Client: What is the target, and where does the binder sit?

Consultant: It is a Campylobacter protein of the SMI1/KNR4 family, possibly a single domain. The site is mostly loops, with some helix and strand, mixing aromatic and charged side chains.

Client: The target sequence is: MEWKYVKNTTIDRILEVEKQYNIKLPEDLKQCILSYNNGRPSYNIFDTQKTKNRTIKKLLSYNKEDKENIFTFANIIGEENKNCFPIAIDEFGNFICLQDNKIVLWLHETASVEFIANSFNEFLELLHK

The starting antibody Fv is: VH: EVQLVESGGGLIQPGGSLRLSCAASGLTLYKYYMHWVRQAPGKGLEWVSVLDLVDTENYADSVKGRFTISRNNSKNTLYLQMNSLRAEDTAIYYCARQVDSYLHSWGQGTLVTVSS VL: DIQMTQSPSSVSASVGDRVTITCRASQGIYNRLAWYQQKPGKAPQLLIYAASNLASGVPPRFSGSGSGTDFTLTITSLQPEDFASYYCQQISESGIATFGGGTKVEIK

Here is the predicted structure of the unmutated complex.
């Protein structure tokens, strides 16, 4: 798996996000963020429990200066669904989120949730071309 | 109920400029990818432009460099600034809201006529 | 850019007829295809999404099928309100949309 357009971040910025949103991020996710913040994975296709051929565009950035960042999208979701925390986006306005330590797809239009995986590493293993 | 209402169309000479507006109600525009789509008289649908959630813009080659998509979040309004207008830009212009990979909500359109 | 080739450009049909419209993408788009109906003087309306799912309120005489590059819209028993133009459409991963050329279904 290759990652493109990585913009490095720091553990302090990740901890700042945890404090601001009162959330504890899983360790596997934090390790990926430290290595590949803002990154686009080369394998980007996955299925949910209900739908096929969903995509991941990129991880959201933990740096405020980056356009597609955690702060912008967490505010969007927080207005509509406080139980989901966004970690990545697709190309179509949907969010890949952390919910109850699981990885889900939040469908923005319907505010509904589709199950993807039990952990972030399991989600990465589902990605294909 | 979601409503999109376009305005600002009219008759303009070639080389002129015009700004179209799309006022939205029943939704918050900045939460959706928003599109402009046009239809010349008697012709098919032609995609014009898209604005994503962080104001990244894409344009059809036929309008690139002449048209600019934008929005004003406080007015919940999408815009299309059209410069250097040509006769072939004559069309009904629709704004549309994207859901997944399809355009779910459409306005009724505003007519732009470019002629001398 | 992904090109959408739609055929036929028009069809003349009677009430009760079966009408079939095809759409071909220049490269694979999985099931990311929509069909729109447009009546004269009106904005387009979503008919089918994700290649085969009927939009809300669309009667079951409409159906869509296909995946990859080849897609079909079928009306199994044409009704008077179905005389309209139909367009296929995809949105690429870059947010660029393309439409087929359209099919005008006219009364015979």
């Amino acid at each position: 798996m290759e990652w493109k357009y990585v913009k490095n971040t720091t553990i302090d910025r990740i901890l700042e996000v945890e404090k601001q949103y009162n959330i504890k991020l899983p360790e596997d996710l934090k390790q990926c963020i430290l290595s590949y913040n803002n990154g686009r994975p080369s394998y980007n296709i996955f299925d949910t429990q209900k739908t096929k051929n969903r995509t991941i565009k990129k991880l959201l950035s933990y740096n405020k200066e980056d356009k597609e960042n955690i702060f912008t999208f967490a505010n969007i979701i927080g207005e509509e669904n406080k139980n989901c925390f966004p970690i990545a986006i697709d190309e179509f306005g949907n969010f890949i989120c952390l919910q109850d330590n699981k990885i889900v797809l939040w469908l923005h239009e319907t505010a509904s949730v589709e199950f993807i995986a039990n952990s972030f590493n399991e989600f990465l293993e589902l990605l294909h071309k | 109920e979601v409503q999109l209402v376009e305005s600002g169309g009219g008759l303009i000479q070639p080389g002129g400029s015009l700004r179209l507006s799309c006022a939205a109600s029943g939704l918050t525009l900045y939460k959706y990818y928003m599109h402009w789509v046009r239809q010349a008289p008697g012709k098919g649908l032609e995609w014009v432009s898209v604005l994503d959630l962080v104001d990244t813009e894409n344009y059809a080659d036929s309008v690139k460099g002449r048209f600019t998509i934008s929005r004003n979040n406080s007015k919940n309004t999408l815009y299309l600034q059209m410069n250097s207008l040509r006769a072939e830009d004559t069309a009904i212009y629709y704004c549309a809201r994207q859901v997944d990979s399809y355009l779910h909500s459409w306005g009724q359109g505003t007519l732009v006529t470019v002629s001398s | 850019d992904i090109q959408m080739t739609q055929s036929p450009s028009s069809v003349s049909a009677s009430v009760g007829d079966r009408v079939t419209i095809t759409c071909r993408a220049s490269q694979g788009i999985y099931n990311r295809l929509a069909w729109y109906q447009q009546k004269p003087g009106k904005a387009p309306q979503l008919l089918i999404y994700a290649a085969s799912n009927l939009a809300s309120g669309v009667p079951p005489r409409f159906s869509g099928s296909g995946s990859g590059t080849d897609f079909t819209l079928t009306i199994t028993s044409l009704q008077p309100e179905d005389f309209a133009s139909y367009y296929c459409q995809q949105i690429s991963e870059s947010g660029i949309a393309t439409f087929g050329g359209g099919t005008k279904v006219e009364i015979k």

Consultant: Numbering runs sequentially along each chain, with HC for the heavy chain and LC for the light. Every effect here rests on how a modelled interface is rated, so structures and outcomes alike are computed, not measured.

Client: Is HC Y30R/L53I likely to gain or lose affinity?

Consultant: Likely to lose a great deal. In the starting design, HC Tyr30 in CDR-H1 rests on target Ile76, and HC Leu53 in CDR-H2 on target Phe73 and Phe95. The variant has no reliable pose. Disturbing this hydrophobic patch may be the cause, but the two substitutions cannot be separated.

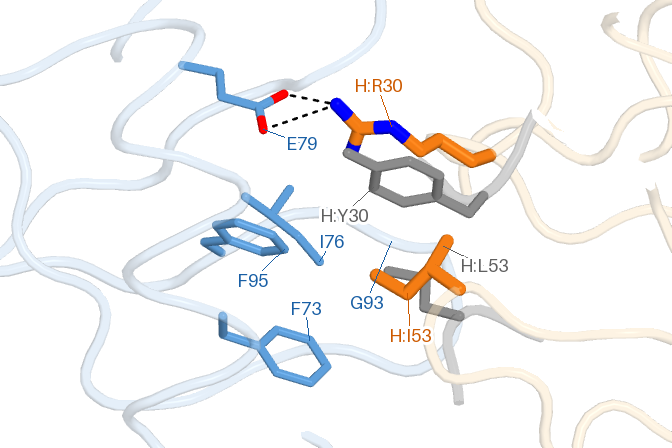
HC Y30R/L53I near target Phe73, Ile76 and Phe95, with old side chains gray, new ones orange and target residues blue. Here and below, any dashes link polar atoms that lie close in one sampled model; the text counts only contacts that most of the models share.

Client: Were the binder to carry HC H104L with LC E93G, how would it fare?

Consultant: Likely better, and this becomes the parent, the best design so far. LC Glu93 in CDR-L3 presses against target Glu91, acid beside acid; glycine only grazes Glu91 and Phe92, plausibly relieving repulsion. In CDR-H3, HC Leu104 brushes target Glu109, where histidine has no steady contact. Either could help, and the gain comes despite HC Tyr33 losing its hold on target Glu91.

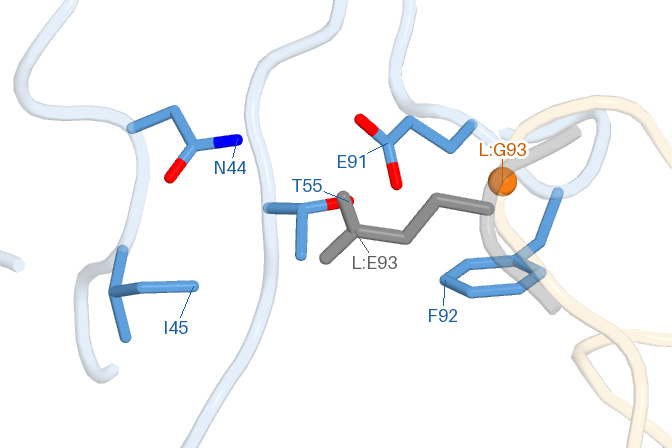
LC E93G near target Glu91 and Phe92.

Client: Is binding worse or better with HC V54A/D100R and LC I91T?

Consultant: Predicted to be far worse, with no dependable pose. HC Val54 lies against target Lys67, Glu68 and Phe73, while LC Ile91 skims target Phe92. HC Asp100 in CDR-H3 forms a salt bridge with target Arg54 and a hydrogen bond with Asn94. Arginine there would face another positive charge, a reasonable suspect among the three substitutions.

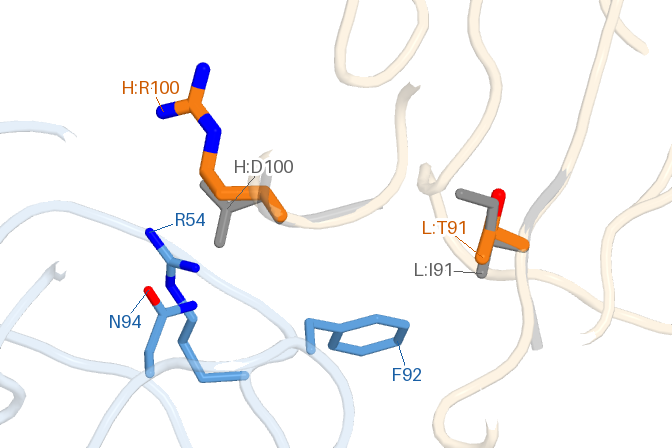
HC D100R and LC I91T laid onto the parent's pose, near target Arg54, Phe92 and Asn94.

Client: Would HC D100E with LC I91V/G93E bind better or worse than the parent?

Consultant: Much worse, the prediction says, again without a trustworthy pose. Glutamate at HC 100 keeps the charge but may be too long for target Arg54 and Asn94. The round also trims LC Ile91 and returns an acid beside target Glu91, so blame remains uncertain.

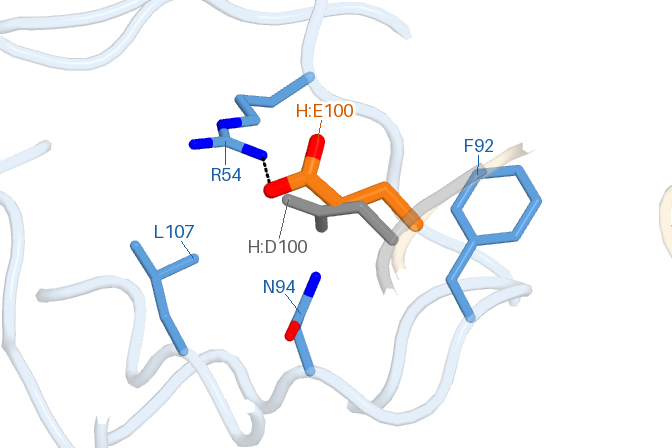
HC D100E near target Arg54, Phe92 and Asn94.

Client: How would HC S101T change engagement with the target?

Consultant: It is predicted to strengthen it, and is carried forward. Both residues at this CDR-H3 position sit on target Phe92, and threonine's extra methyl may fit the ring more snugly. HC Tyr33 also regains its hydrogen bond to the backbone of target Glu91 and settles against Phe92.

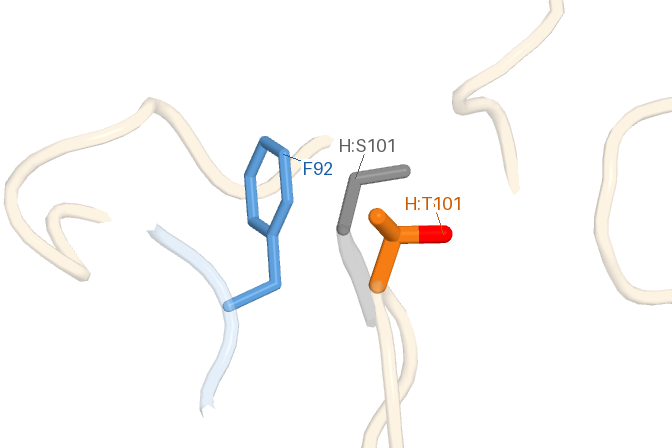
HC S101T beside target Phe92.

Client: Is HC V99K likely to gain or lose affinity?

Consultant: Likely to lose heavily. HC Val99 in CDR-H3 leans on target Glu109. Lysine might seem a natural partner for that acid, yet the model cannot place the variant with confidence. Perhaps the spot needs a compact side chain.

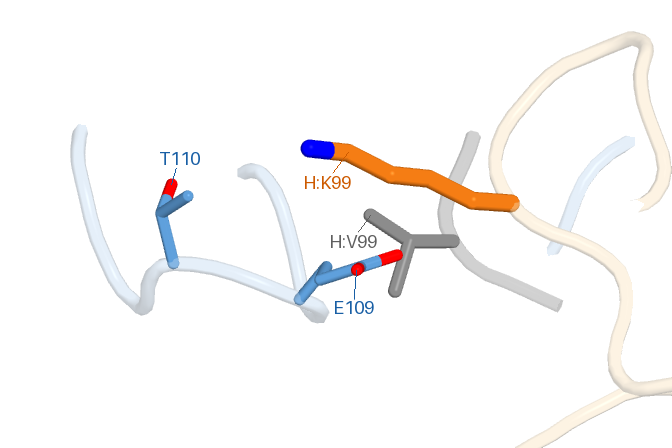
HC V99K near target Glu109 and Thr110.

Client: How would a binder carrying HC Y32S/Y33R/T56K fare?

Consultant: Likely far below the parent. HC Ser32 gains a hydrogen bond to target Glu109 but gives up tyrosine's packing on His108. HC Arg33 keeps the backbone bond to target Glu91 but loses the packing on Glu91, Phe92 and Gly93. HC Lys56 drops threonine's hydrogen bond to target Lys67, perhaps through repulsion. HC Leu53 and Leu104 lose contacts too, so the damage may be cumulative.

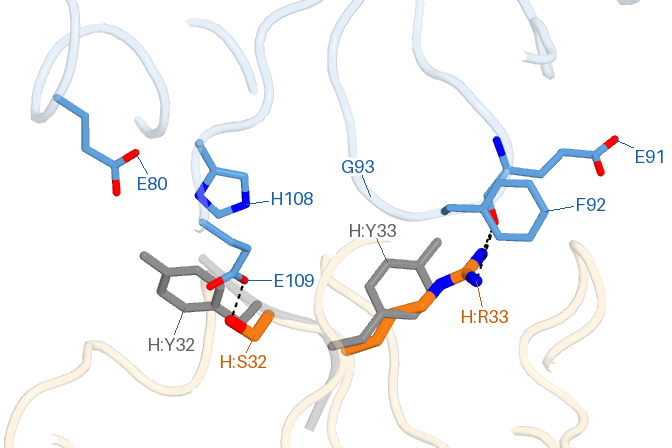
HC Y32S/Y33R near target Glu91, Phe92, His108 and Glu109.

Client: Is binding worse or better with HC L29I/Y30W?

Consultant: Neither; predicted binding is about the same, and the parent stays. Neither residue at HC 29 steadily touches the target. HC Trp30 covers target Ile76 as tyrosine does, suggesting either aromatic ring serves.

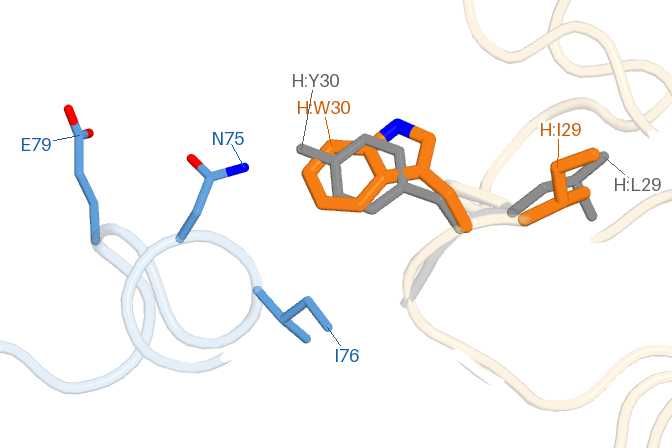
HC L29I/Y30W near target Asn75, Ile76 and Glu79.

Client: Would HC Q98F bind better or worse than the parent?

Consultant: It is expected to bind far worse. HC Gln98 in CDR-H3 hardly reaches target Phe92, whereas phenylalanine packs against it, and LC Ile91 now does too. These added contacts do not explain the loss.

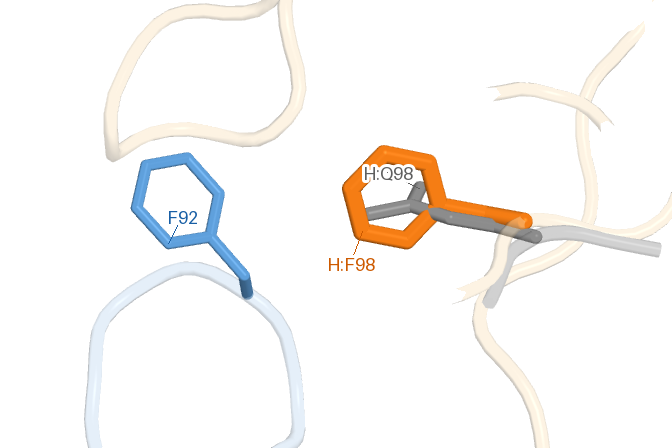
HC Q98F beside target Phe92.

Client: How would HC Y30R/T101S with LC G93E change engagement?

Consultant: It weakens sharply in the prediction. HC Arg30 trades packing on target Ile76 for a salt bridge with Glu79. HC Ser101 still meets target Phe92, and LC Glu93 again crowds target Glu91. Those two undo substitutions from favorable rounds, so arginine's share is unclear, but its salt bridge does not rescue the combination.

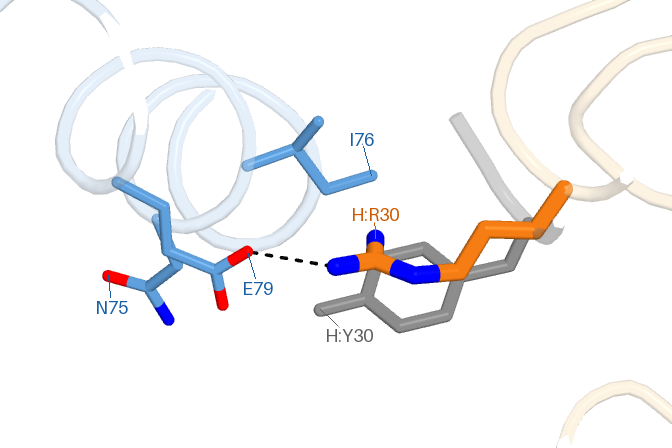
HC Y30R near target Ile76 and Glu79.

Client: Is HC D100P with LC G93T likely to gain or lose affinity?

Consultant: Likely to lose much of it, and no credible pose emerges. Proline cannot reproduce HC Asp100's bonds to target Arg54 and Asn94, and may bend the loop. LC Thr93 also adds bulk where glycine skirts target Glu91 and Phe92.

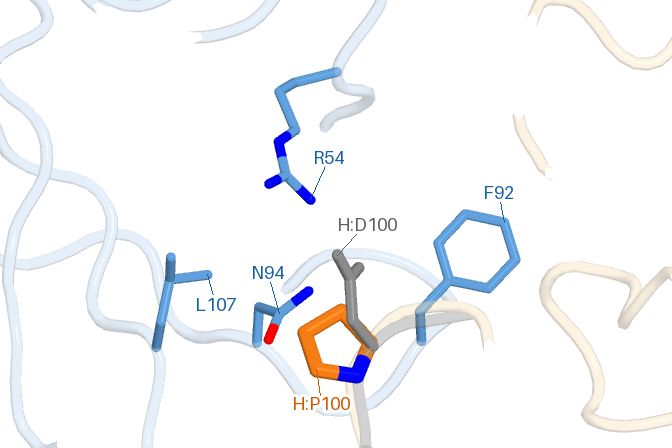
HC D100P laid onto the parent's pose, near target Arg54, Phe92 and Asn94.

Client: Were the binder to carry HC D100N alone, how would it fare?

Consultant: Likely far worse, with the pose left unresolved. Asparagine is about aspartate's size and can still hydrogen bond, but lacks the charge. That suggests the salt bridge to target Arg54 matters, outweighing any repulsion from nearby target Asp90.

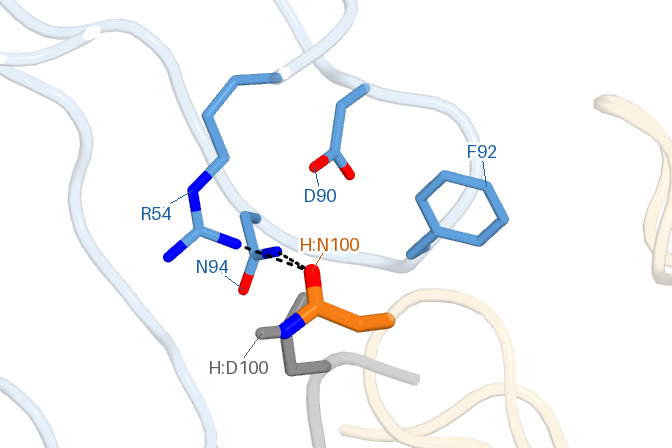
HC D100N near target Arg54, Asp90 and Asn94.

Client: Is binding worse or better with HC Y33L/L53Q and LC S92D?

Consultant: Predicted to be better, making this the new parent. HC Gln53 keeps leucine's contact with target Phe73 and exchanges Phe95 for Ile76. HC Leu33 loses tyrosine's backbone hydrogen bond and only brushes target Glu91, Phe92 and Gly93. LC Asp92, like serine, just grazes target Phe92. The contacts offer no clear reason for the gain, and no single substitution can be credited.

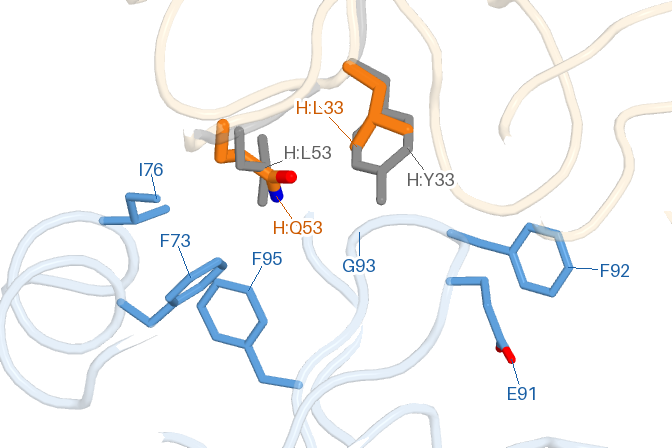
HC Y33L/L53Q near target Phe73, Ile76, Glu91 and Phe92.

Client: Would HC D100P with LC Y30F bind better or worse than the parent?

Consultant: Far worse by prediction, with no convincing pose. LC Tyr30 in CDR-L1 rests on target Asn53, and phenylalanine removes only its hydroxyl. Losing HC Asp100's salt bridge again seems the likelier cause.

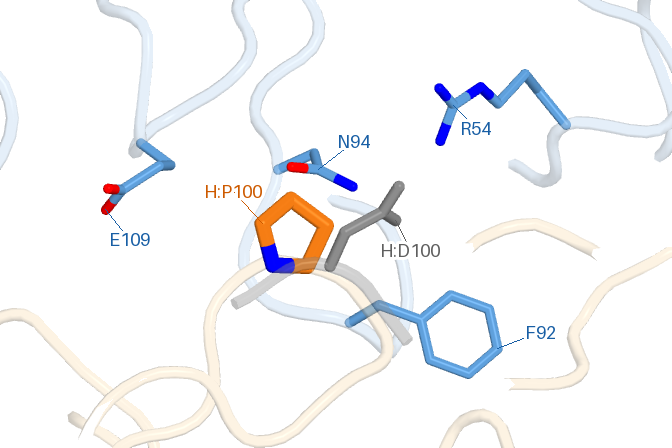
HC D100P laid onto the parent's pose, near target Arg54, Phe92 and Asn94.

Client: Which design comes out best overall?

Consultant: The one carrying HC Y33L/L53Q/S101T/H104L and LC S92D/E93G. It has a confidently modelled interface and is predicted to bind far better than the start.

Its sequence is: VH: EVQLVESGGGLIQPGGSLRLSCAASGLTLYKYLMHWVRQAPGKGLEWVSVLDQVDTENYADSVKGRFTISRNNSKNTLYLQMNSLRAEDTAIYYCARQVDTYLLSWGQGTLVTVSS VL: DIQMTQSPSSVSASVGDRVTITCRASQGIYNRLAWYQQKPGKAPQLLIYAASNLASGVPPRFSGSGSGTDFTLTITSLQPEDFASYYCQQIDGSGIATFGGGTKVEIK

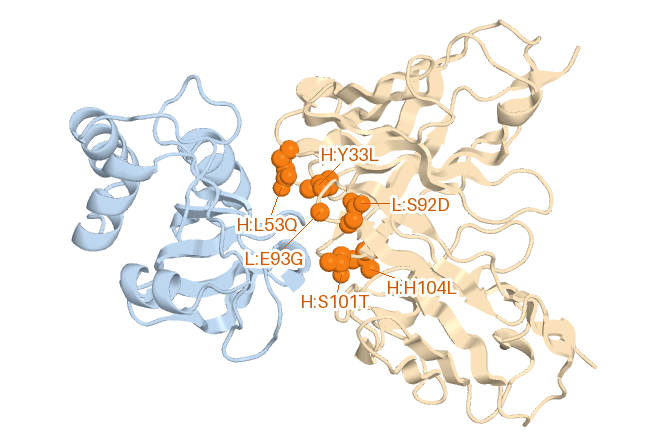
The whole final complex, with the target pale blue, the binder pale orange and side chains that differ from the start as orange spheres.

Client: So what does this target want from a binder?

Consultant: The predictions favor aspartate at HC 100, facing target Arg54 and Asn94. Around target Phe92 they favor HC Thr101, with LC Arg32 also on the ring and bonded to the Asn53 backbone. Target Phe73 and Ile76 are covered by an aromatic at HC 30 together with HC Gln53 and Val54. The best design also keeps salt bridges from HC Lys31 to target Glu80 and HC Arg97 to Glu109, HC Tyr32 on target His108, and HC Thr56 bonded to target Lys67, though none is tested alone.

The predictions argue against replacing HC Asp100, lysine at HC 99, phenylalanine at HC 98 and, less certainly, arginine at HC 30 or an acid at LC 93 beside target Glu91. An added contact or opposite charge does not by itself bring better predicted binding.